# Minibinder substitutions against a B12-binding domain-containing protein

The target was a B12-binding domain-containing protein from Planctomycetota.

Target sequence: MKLIRSRRSRHRQLPETDSRRRGTGAARDRLGHSGHEPEGTDMNTDLFIESLFASLVSGNRNASRRLVETAIDHDISADTIAREVFWPTINNITTLYRQDQMTRLAQQYATRALGGLISQNQDRYEAKPARNRSICMFCGPNELDDLSARLIADLLEADGYEVTYGGGNIADDDIMAEVHERRPDVLLMFSSGGADAPGIRQLIDQIRGINAIPEMQIVVGGGIFNRAPGLAEEIGADLWATGPDDLMEQLEAYPEVRANLDERTVGRGKTTKAA

Starting minibinder: DDDDDDDDDFDIDDVEILIERMEAILDDGHHPFKDPKLLQKLLRLVIMLEIALFYIGQAKKAGDKKQVKAYKEQLYEFLPKALEVFKKLEELDS

The predicted pose of the binder on its target:
């Protein structure tokens, strides 16, 4: 099957550039290495994604299901479909909608149909051994944040993490009560919108001010952090990631990294003088 | 109870209006910005201004005038930087 296999990470065409690669994360990797370039195979993978996208935005649910079934019939793994097809498709939808190049109706058709395809893929992942690490996960308020976060939660679960996903639109007091009771190893907050970032900073400051769970790592991800390099540090997150591949790498490589709050600009000096 | 305190708050209302104008441009999908790095920088600066405004409000509710003054100083440190980037982006669109 050539439709996906030789795809060399193609988050390419939608990017309006950005520092999502040069953001800070040392992580990366998506657009990075594409040393494999068998010509026709990459075009077939691109054509598959383009066909899926067209069926999603037009509301043609049968066509989108048949495309995914074709990939499954050719032994393409659930992990490959999620990372090489679903994730880039979510990014395409998000970018086009933010650029006003997609109507709200087309975006909702695509989001709902893709949500169904993601759910149908959920039980096909090959589960890895338990890592004995728990993650409480929340997202921003819009449907694309929820869709992205559901895919990430499925991938984390398959990778052996114990995941509890609360979705978006959860009050800060409820998030704090939940993490205080569950005491997870990680609080993960995923958001694409700039309007969400001040609230995330406020939540982080409240958690650290109470200091009841000093061992919990606070991790952020999502489009706003890719579009605003330095923001994750400014809000005081312990770790940030550019996407699902980077998230897995960061969580595994750096479970003990914690924020240096003196690197923030707003609120600087207060922690170094008052404490 | 605070005519002198009103002088300290005068510029905050103007800053909020400026932030709203910058956010409207950042959220407008029709914006033909030609320099994505300036847009990324403006977005970060606007978010930093919003964080400072939030903590100014919290400090006012707590009656902590020292904190109000300290966060205002930080706001005024960032504001010229955000305005400079915003003006550059507007000039590129002209």
């Amino acid at each position: 099957m050539k439709l996906i296999r030789s795809r060399r990470s193609r988050h390419r065409q939608l990017p309006e550039t950005d520092s999502r690669r040069r953001g800070t994360g040392a992580a990366r990797d998506r657009l990075g290495h594409s040393g494999h370039e068998p010509e026709g195979t990459d075009m077939n993978t691109d054509l598959f994604i383009e066909s899926l996208f067209a069926s999603l935005v037009s509301g043609n649910r049968n066509a989108s299901r048949r495309l995914v079934e074709t990939a499954i019939d050719h032994d393409i793994s659930a992990d490959t479909i999620a990372r090489e097809v679903f994730w880039p498709t979510i990014n395409n939808i998000t970018t086009l909608y933010r650029q006003d190049q997609m109507t709200r109706l087309a975006q909702q058709y695509a989001t709902r149909a893709l949500g169904g395809l993601i759910s149908q893929n959920q039980d096909r992942y090959e589960a890895k051994p338990a890592r004995n690490r728990s993650i409480c996960m929340f997202c921003g308020p819009n449907e694309l944040d929820d869709l992205s976060a559901r895919l990430i939660a499925d991938l984390l679960e398959a990778d052996g993490y114990e995941v509890t996903y609360g979705g978006g639109n959860i009050a800060d007091d409820d998030i704090m009560a939940e993490v205080h009771e569950r005491r997870p190893d990680v609080l993960l907050m995923f958001s694409s919108g700039g309007a969400d970032a001040p609230g995330i900073r406020q939540l982080i400051d409240q958690i650290r001010g109470i200091n009841a769970i000093p061992e919990m790592q606070i991790v952020v991800g999502g489009g706003i952090f890719n579009r605003a390099p330095g923001l994750a540090e400014e809000i005081g997150a312990d770790l940030w990631a550019t996407g699902p591949d980077d998230l897995m790498e960061q969580l595994e490589a750096y479970p003990e990294v914690r924020a240096n709050l003196d690197e923030r600009t707003v609120g600087r000096g207060k922690t170094t003088k008052a404490a | 109870d605070d005519d002198d305190d009103d002088d300290d708050d005068f510029d905050i209302d103007d800053v909020e209006i400026l932030i709203e104008r910058m956010e409207a441009i950042l959220d407008d999908g029709h914006h033909p910005f030609k320099d994505p790095k300036l847009l990324q920088k403006l977005l970060r600066l606007v978010i930093m201004l919003e964080i400072a405004l939030f903590y100014i409000g919290q400090a006012k509710k707590a009656g902590d005038k020292k904190q109000v003054k300290a966060y205002k100083e930080q706001l005024y440190e960032f504001l010229p930087k955000a305005l400079e980037v915003f003006k550059k982006l507007e000039e590129l669109d002209s």

Every structure and binding effect described here was computed, not measured.

## Y55R

Arginine in place of Tyr55, on binder helix 2, was predicted to weaken binding greatly. The tyrosine had rested against target Arg201 and hydrogen bonded to target Asp205. Arginine might pair with that aspartate, but it also removes the ring and brings positive charge toward Arg201. Either could explain the loss, although the variant could not be placed on the target with confidence. The starting design remained the incumbent, the best so far.

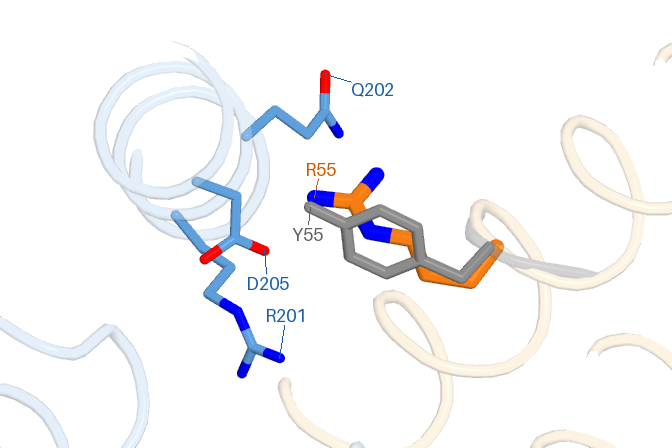
Y55R laid onto the earlier pose near target Arg201, Gln202 and Asp205, with the old side chain gray, the new one orange and target residues blue. Throughout, dashed lines are the polar contacts of just the one model drawn; only those that persist from model to model count as bonds in the text.

## R44K

Predicted affinity was higher with lysine replacing Arg44 on helix 2, and this variant became the incumbent. Both side chains lay against target Gly230, so the contacts did not explain the gain. Lysine keeps the charge with a smaller end group, which may fit more easily beside that loop.

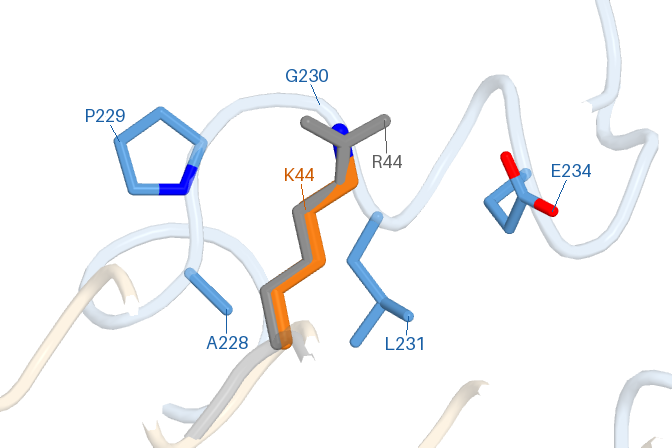
R44K beside target Pro229, Gly230 and Leu231.

## I51P

The I51P variant was less likely to bind, by the model, and was dropped. Binder Ile51 had touched target Pro198, Arg201 and Val266 from the middle of helix 2. With proline the binder took a different pose, in which this position met target Leu3, Ile4, Ala195 and Pro198. Proline cannot donate a backbone hydrogen bond and may have distorted the helix.

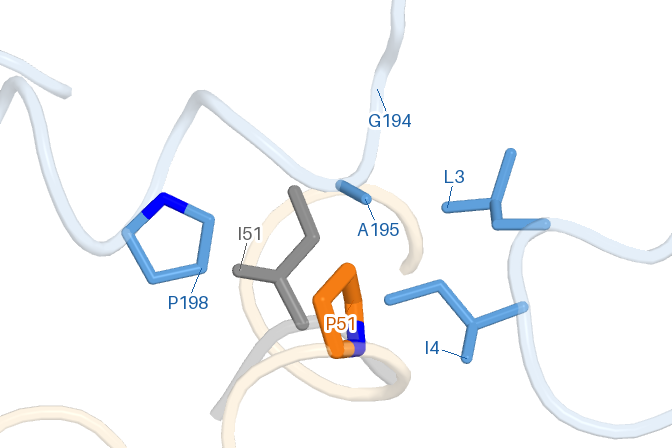
I51P with the old binder laid onto the new pose, near target Leu3, Ile4, Ala195 and Pro198.

## M48L

Changing Met48 on helix 2 to leucine was predicted to be helpful, and the substitution joined R44K in the incumbent. Leucine kept the contact with target Glu234 and exchanged Val266 for Thr265. Binder Ala52 now reached target Val266, while binder Tyr71 lost target Gly267 and binder Gln74 lost a hydrogen bond to the backbone of target Thr265. The shorter, branched side chain perhaps let this target loop settle closer to helix 2.

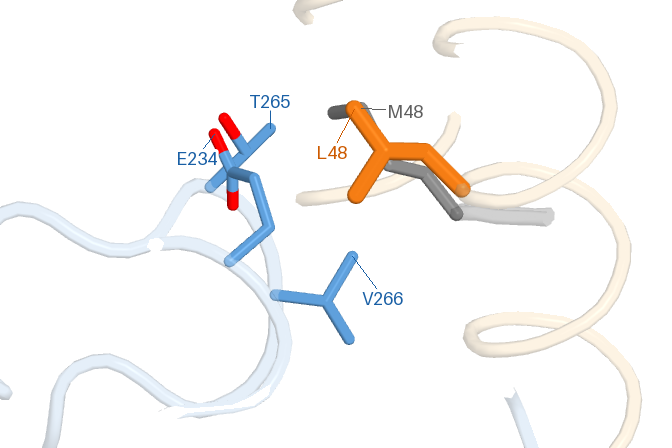
M48L with target Glu234, Thr265 and Val266.

## Q74L

Leucine at position 74, on helix 3, gave much lower predicted affinity, so glutamine stayed. Both touched target Val266, but only glutamine could hydrogen bond to the backbone of target Gly267. The pose moved, and binder Leu48, Ile51 and Ala52 lost their respective contacts with target Thr265, Arg201 and Val266. That hydrogen bond probably helped hold the target loop in place.

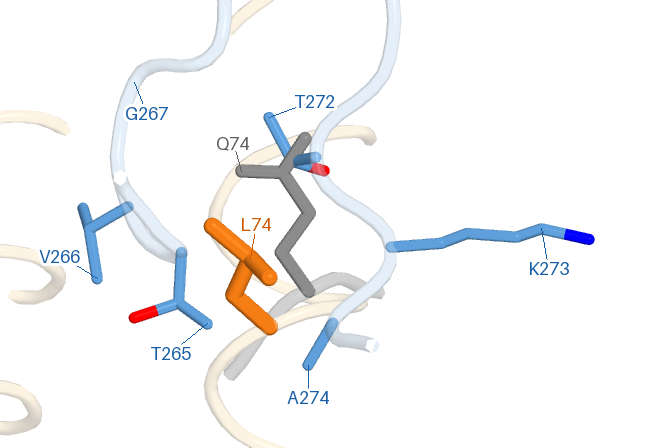
Q74L with the old binder laid onto the new pose, near target Thr265, Val266 and Gly267.

## E50M

The helix 2 substitution E50M was predicted to strengthen binding and was carried forward with R44K/M48L. Glutamate had only grazed target Gly194 and Pro198, whereas methionine packed against Ala195 and Pro198. This nonpolar patch offers a carboxylate no counter-charge, which plausibly favored methionine.

The binder also shifted, bringing Glu16, Ile19 and Glu23 of its first helix against target Ala195, Gly194 and Gly193, respectively. In exchange, binder Leu43 and Ile47 left target Ile224, and binder Ile51 left target Arg201.

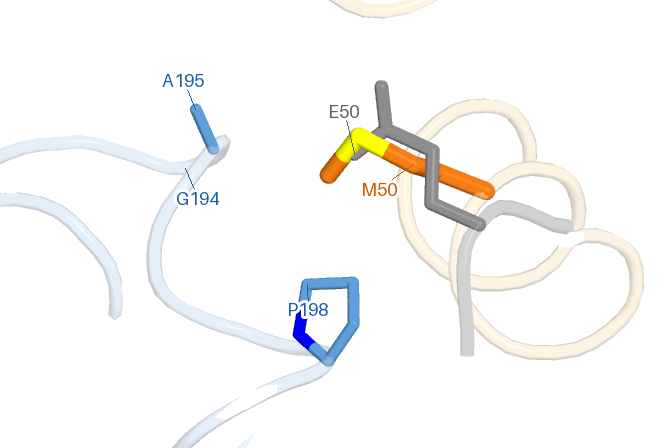
E50M next to target Gly194, Ala195 and Pro198.

## D27N

By the model, the binder was far less likely to bind with asparagine replacing Asp27 on helix 1, and the incumbent stood. Aspartate had contacted target Thr95 and formed a salt bridge with target Arg227. The neutral amide only brushed target Arg98 and Gln99. Helix 1 lost its three new contacts, while helix 2 returned to target Ile224. Since the two side chains are similar in size, the missing charge was the likely cause.

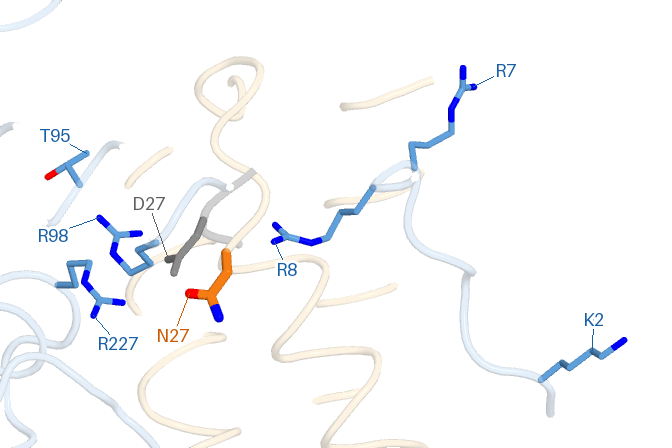
D27N with nearby target residues including Thr95, Arg98 and Arg227.

## I47V

Shortening Ile47 on helix 2 to valine was predicted to be harmless but brought no gain, so isoleucine was kept. Either residue touched target Leu231, despite a shift in pose. Isoleucine's extra carbon appeared dispensable for this hydrophobic contact.

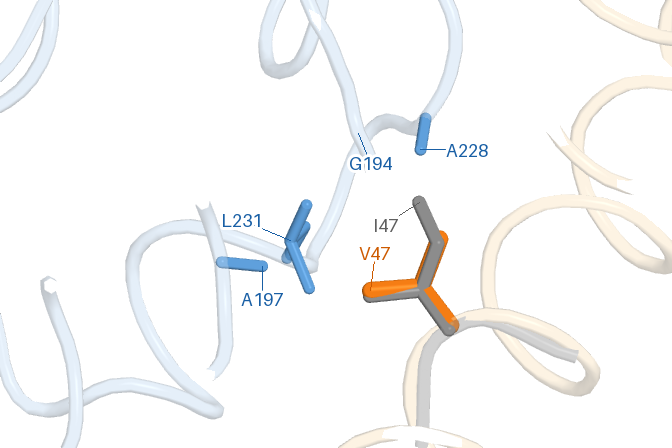
I47V among target Gly194, Ala197, Ala228 and Leu231.

## Q67L

Predicted binding weakened sharply with Q67L on helix 3, which was not retained. In the incumbent, Gln67 had no stable target contact, and leucine only skimmed target Lys270 and Ala274. The binder shifted, gaining helix 2 contacts with target Ile224 and Glu234 but losing those between helix 1 and target residues 193 to 195. The local contacts did not account for so large an effect.

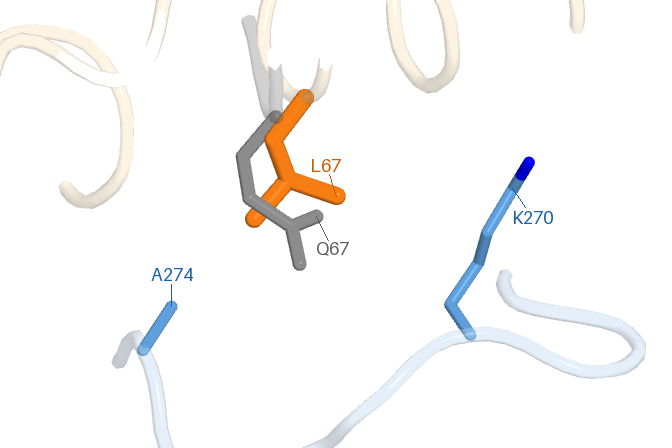
Q67L near target Lys270 and Ala274.

## Q58R

Arginine in place of Gln58 on helix 2 left predicted affinity about the same, and the incumbent was unchanged. The longer side chain lay against target Gln202, which glutamine had hardly reached. Fuller contact here was evidently not enough to help.

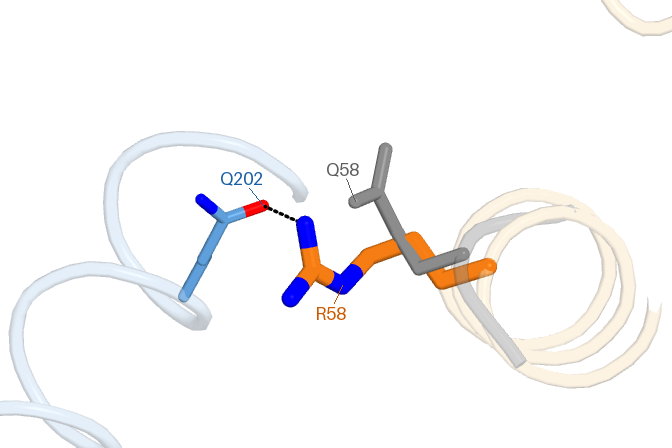
Q58R beside target Gln202.

## K88E

The charge reversal K88E on helix 3 was predicted to be neutral and was not adopted. The pose shifted, but neither residue made a lasting target contact, consistent with a position where charge mattered little.

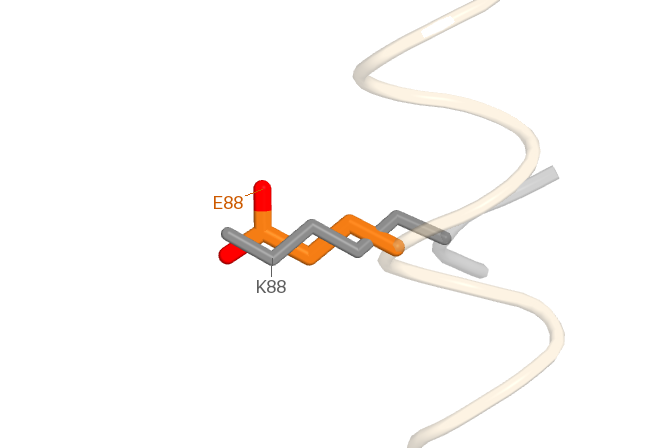
K88E, with no target residue close enough to be drawn.

## L18T

Threonine in place of Leu18 on helix 1 was predicted to be harmful, so leucine remained. Neither engaged the target steadily. Even so, binder Glu16, Ile19 and Glu23 lost their packing against target residues 193 to 195, and gains such as a backbone hydrogen bond between binder Gly29 and target Arg98 did not compensate. Threonine is more polar and less suited to helices, so it may have unsettled the binder's own fold.

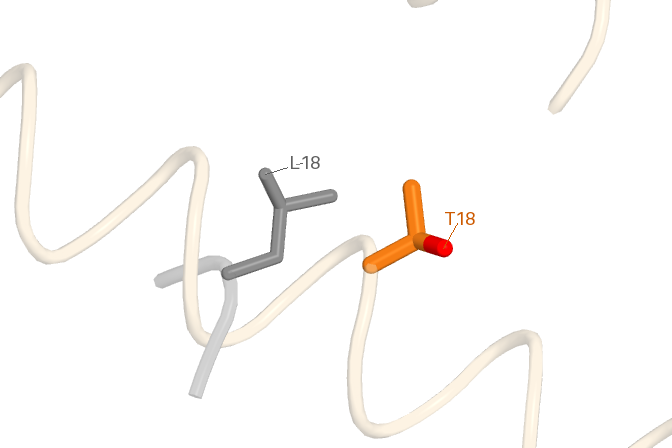
L18T with the old binder laid onto the new pose and no target residue near enough to show.

## K44L

Predicted affinity fell when binder Lys44 became leucine, and lysine was kept. Both contacted target Gly230 and Leu231, but helix 1 again lost its three contacts as helix 2 regained target Ile224. Lysine had now outperformed both arginine and leucine, suggesting that a slender chain with a charged tip suited this site better than charge or hydrophobicity alone.

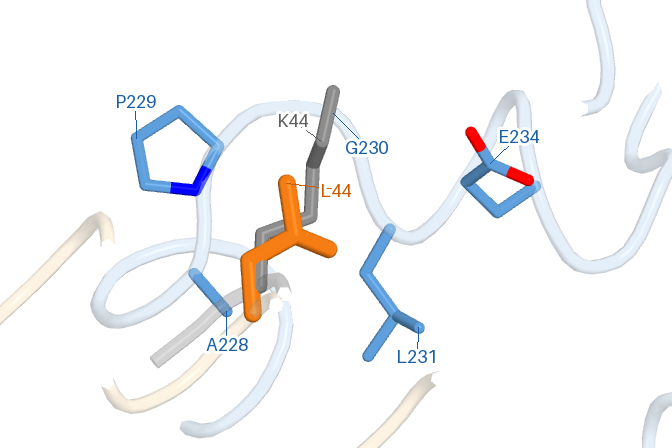
K44L beside target Gly230, Leu231 and Glu234.

## E16K

The helix 1 variant E16K was about as likely to bind as the incumbent, by the model, and did not replace it. Lysine leaned on target Ala195 just as glutamate had. The contact probably relied on the side chain's carbon atoms, whatever the charge at its end.

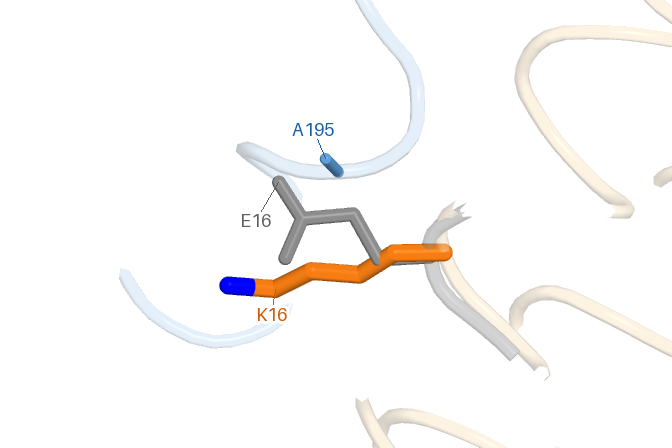
E16K next to target Ala195.

## Q74H

Histidine at binder position 74 made little difference to predicted binding and was not carried forward. It preserved glutamine's contact with target Val266 and its hydrogen bond to the Gly267 backbone, and added packing against target Gly267 and Arg268. Set beside Q74L, this suggested that the hydrogen bond mattered more than extra contact area.

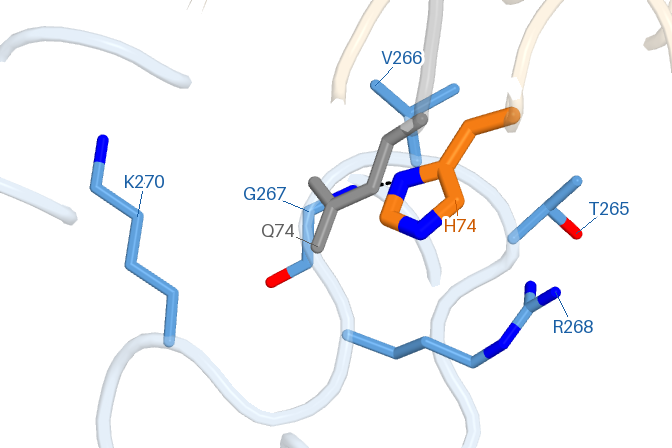
Q74H with target Val266, Gly267 and Arg268.

## R44K/M48L/E50M

The best design overall carried these three helix 2 substitutions. Its predicted affinity was much higher than that of the starting design, and its interface was modelled with confidence.

Final sequence: DDDDDDDDDFDIDDVEILIERMEAILDDGHHPFKDPKLLQKLLKLVILLMIALFYIGQAKKAGDKKQVKAYKEQLYEFLPKALEVFKKLEELDS

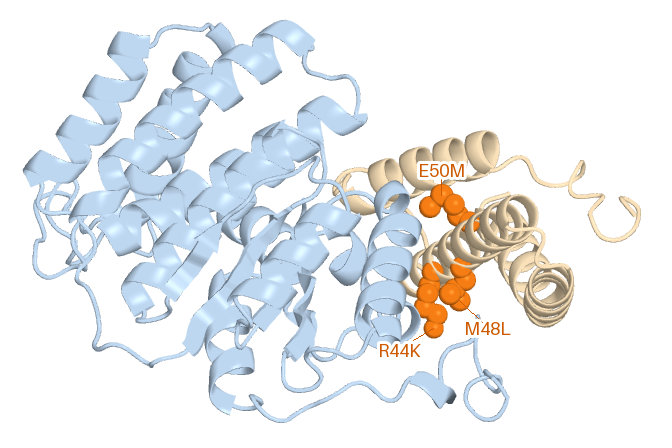
The final complex, with the target pale blue, the binder pale orange and the R44K/M48L/E50M side chains as orange spheres.

## What the predictions favored

The predictions favored a largely hydrophobic face on binder helix 2. Met50, Ile51 and Phe54 gathered around target Pro198, isoleucine or valine at 47 met target Leu231, and Leu48 lay against target Glu234 and Thr265. On the same helix, lysine was the preferred residue at 44, beside target Gly230, and Tyr55 supplied a ring against target Arg201 and a hydrogen bond to Asp205.

On the flanking helices, the model favored specific polar groups: a negative charge at binder position 27, which joined Glu23 in pairing with target Arg227, and a hydrogen bond donor at 74, glutamine or histidine, for the backbone of target Gly267.

The predictions argued against removing those groups at 27 and 74, and against glutamate at 50, proline at 51, arginine at 55 or leucine at 44. Lack of target contact did not make a position safe to change: L18T and Q67L both lowered predicted affinity, and both cost helix 1 its packing against target residues 193 to 195.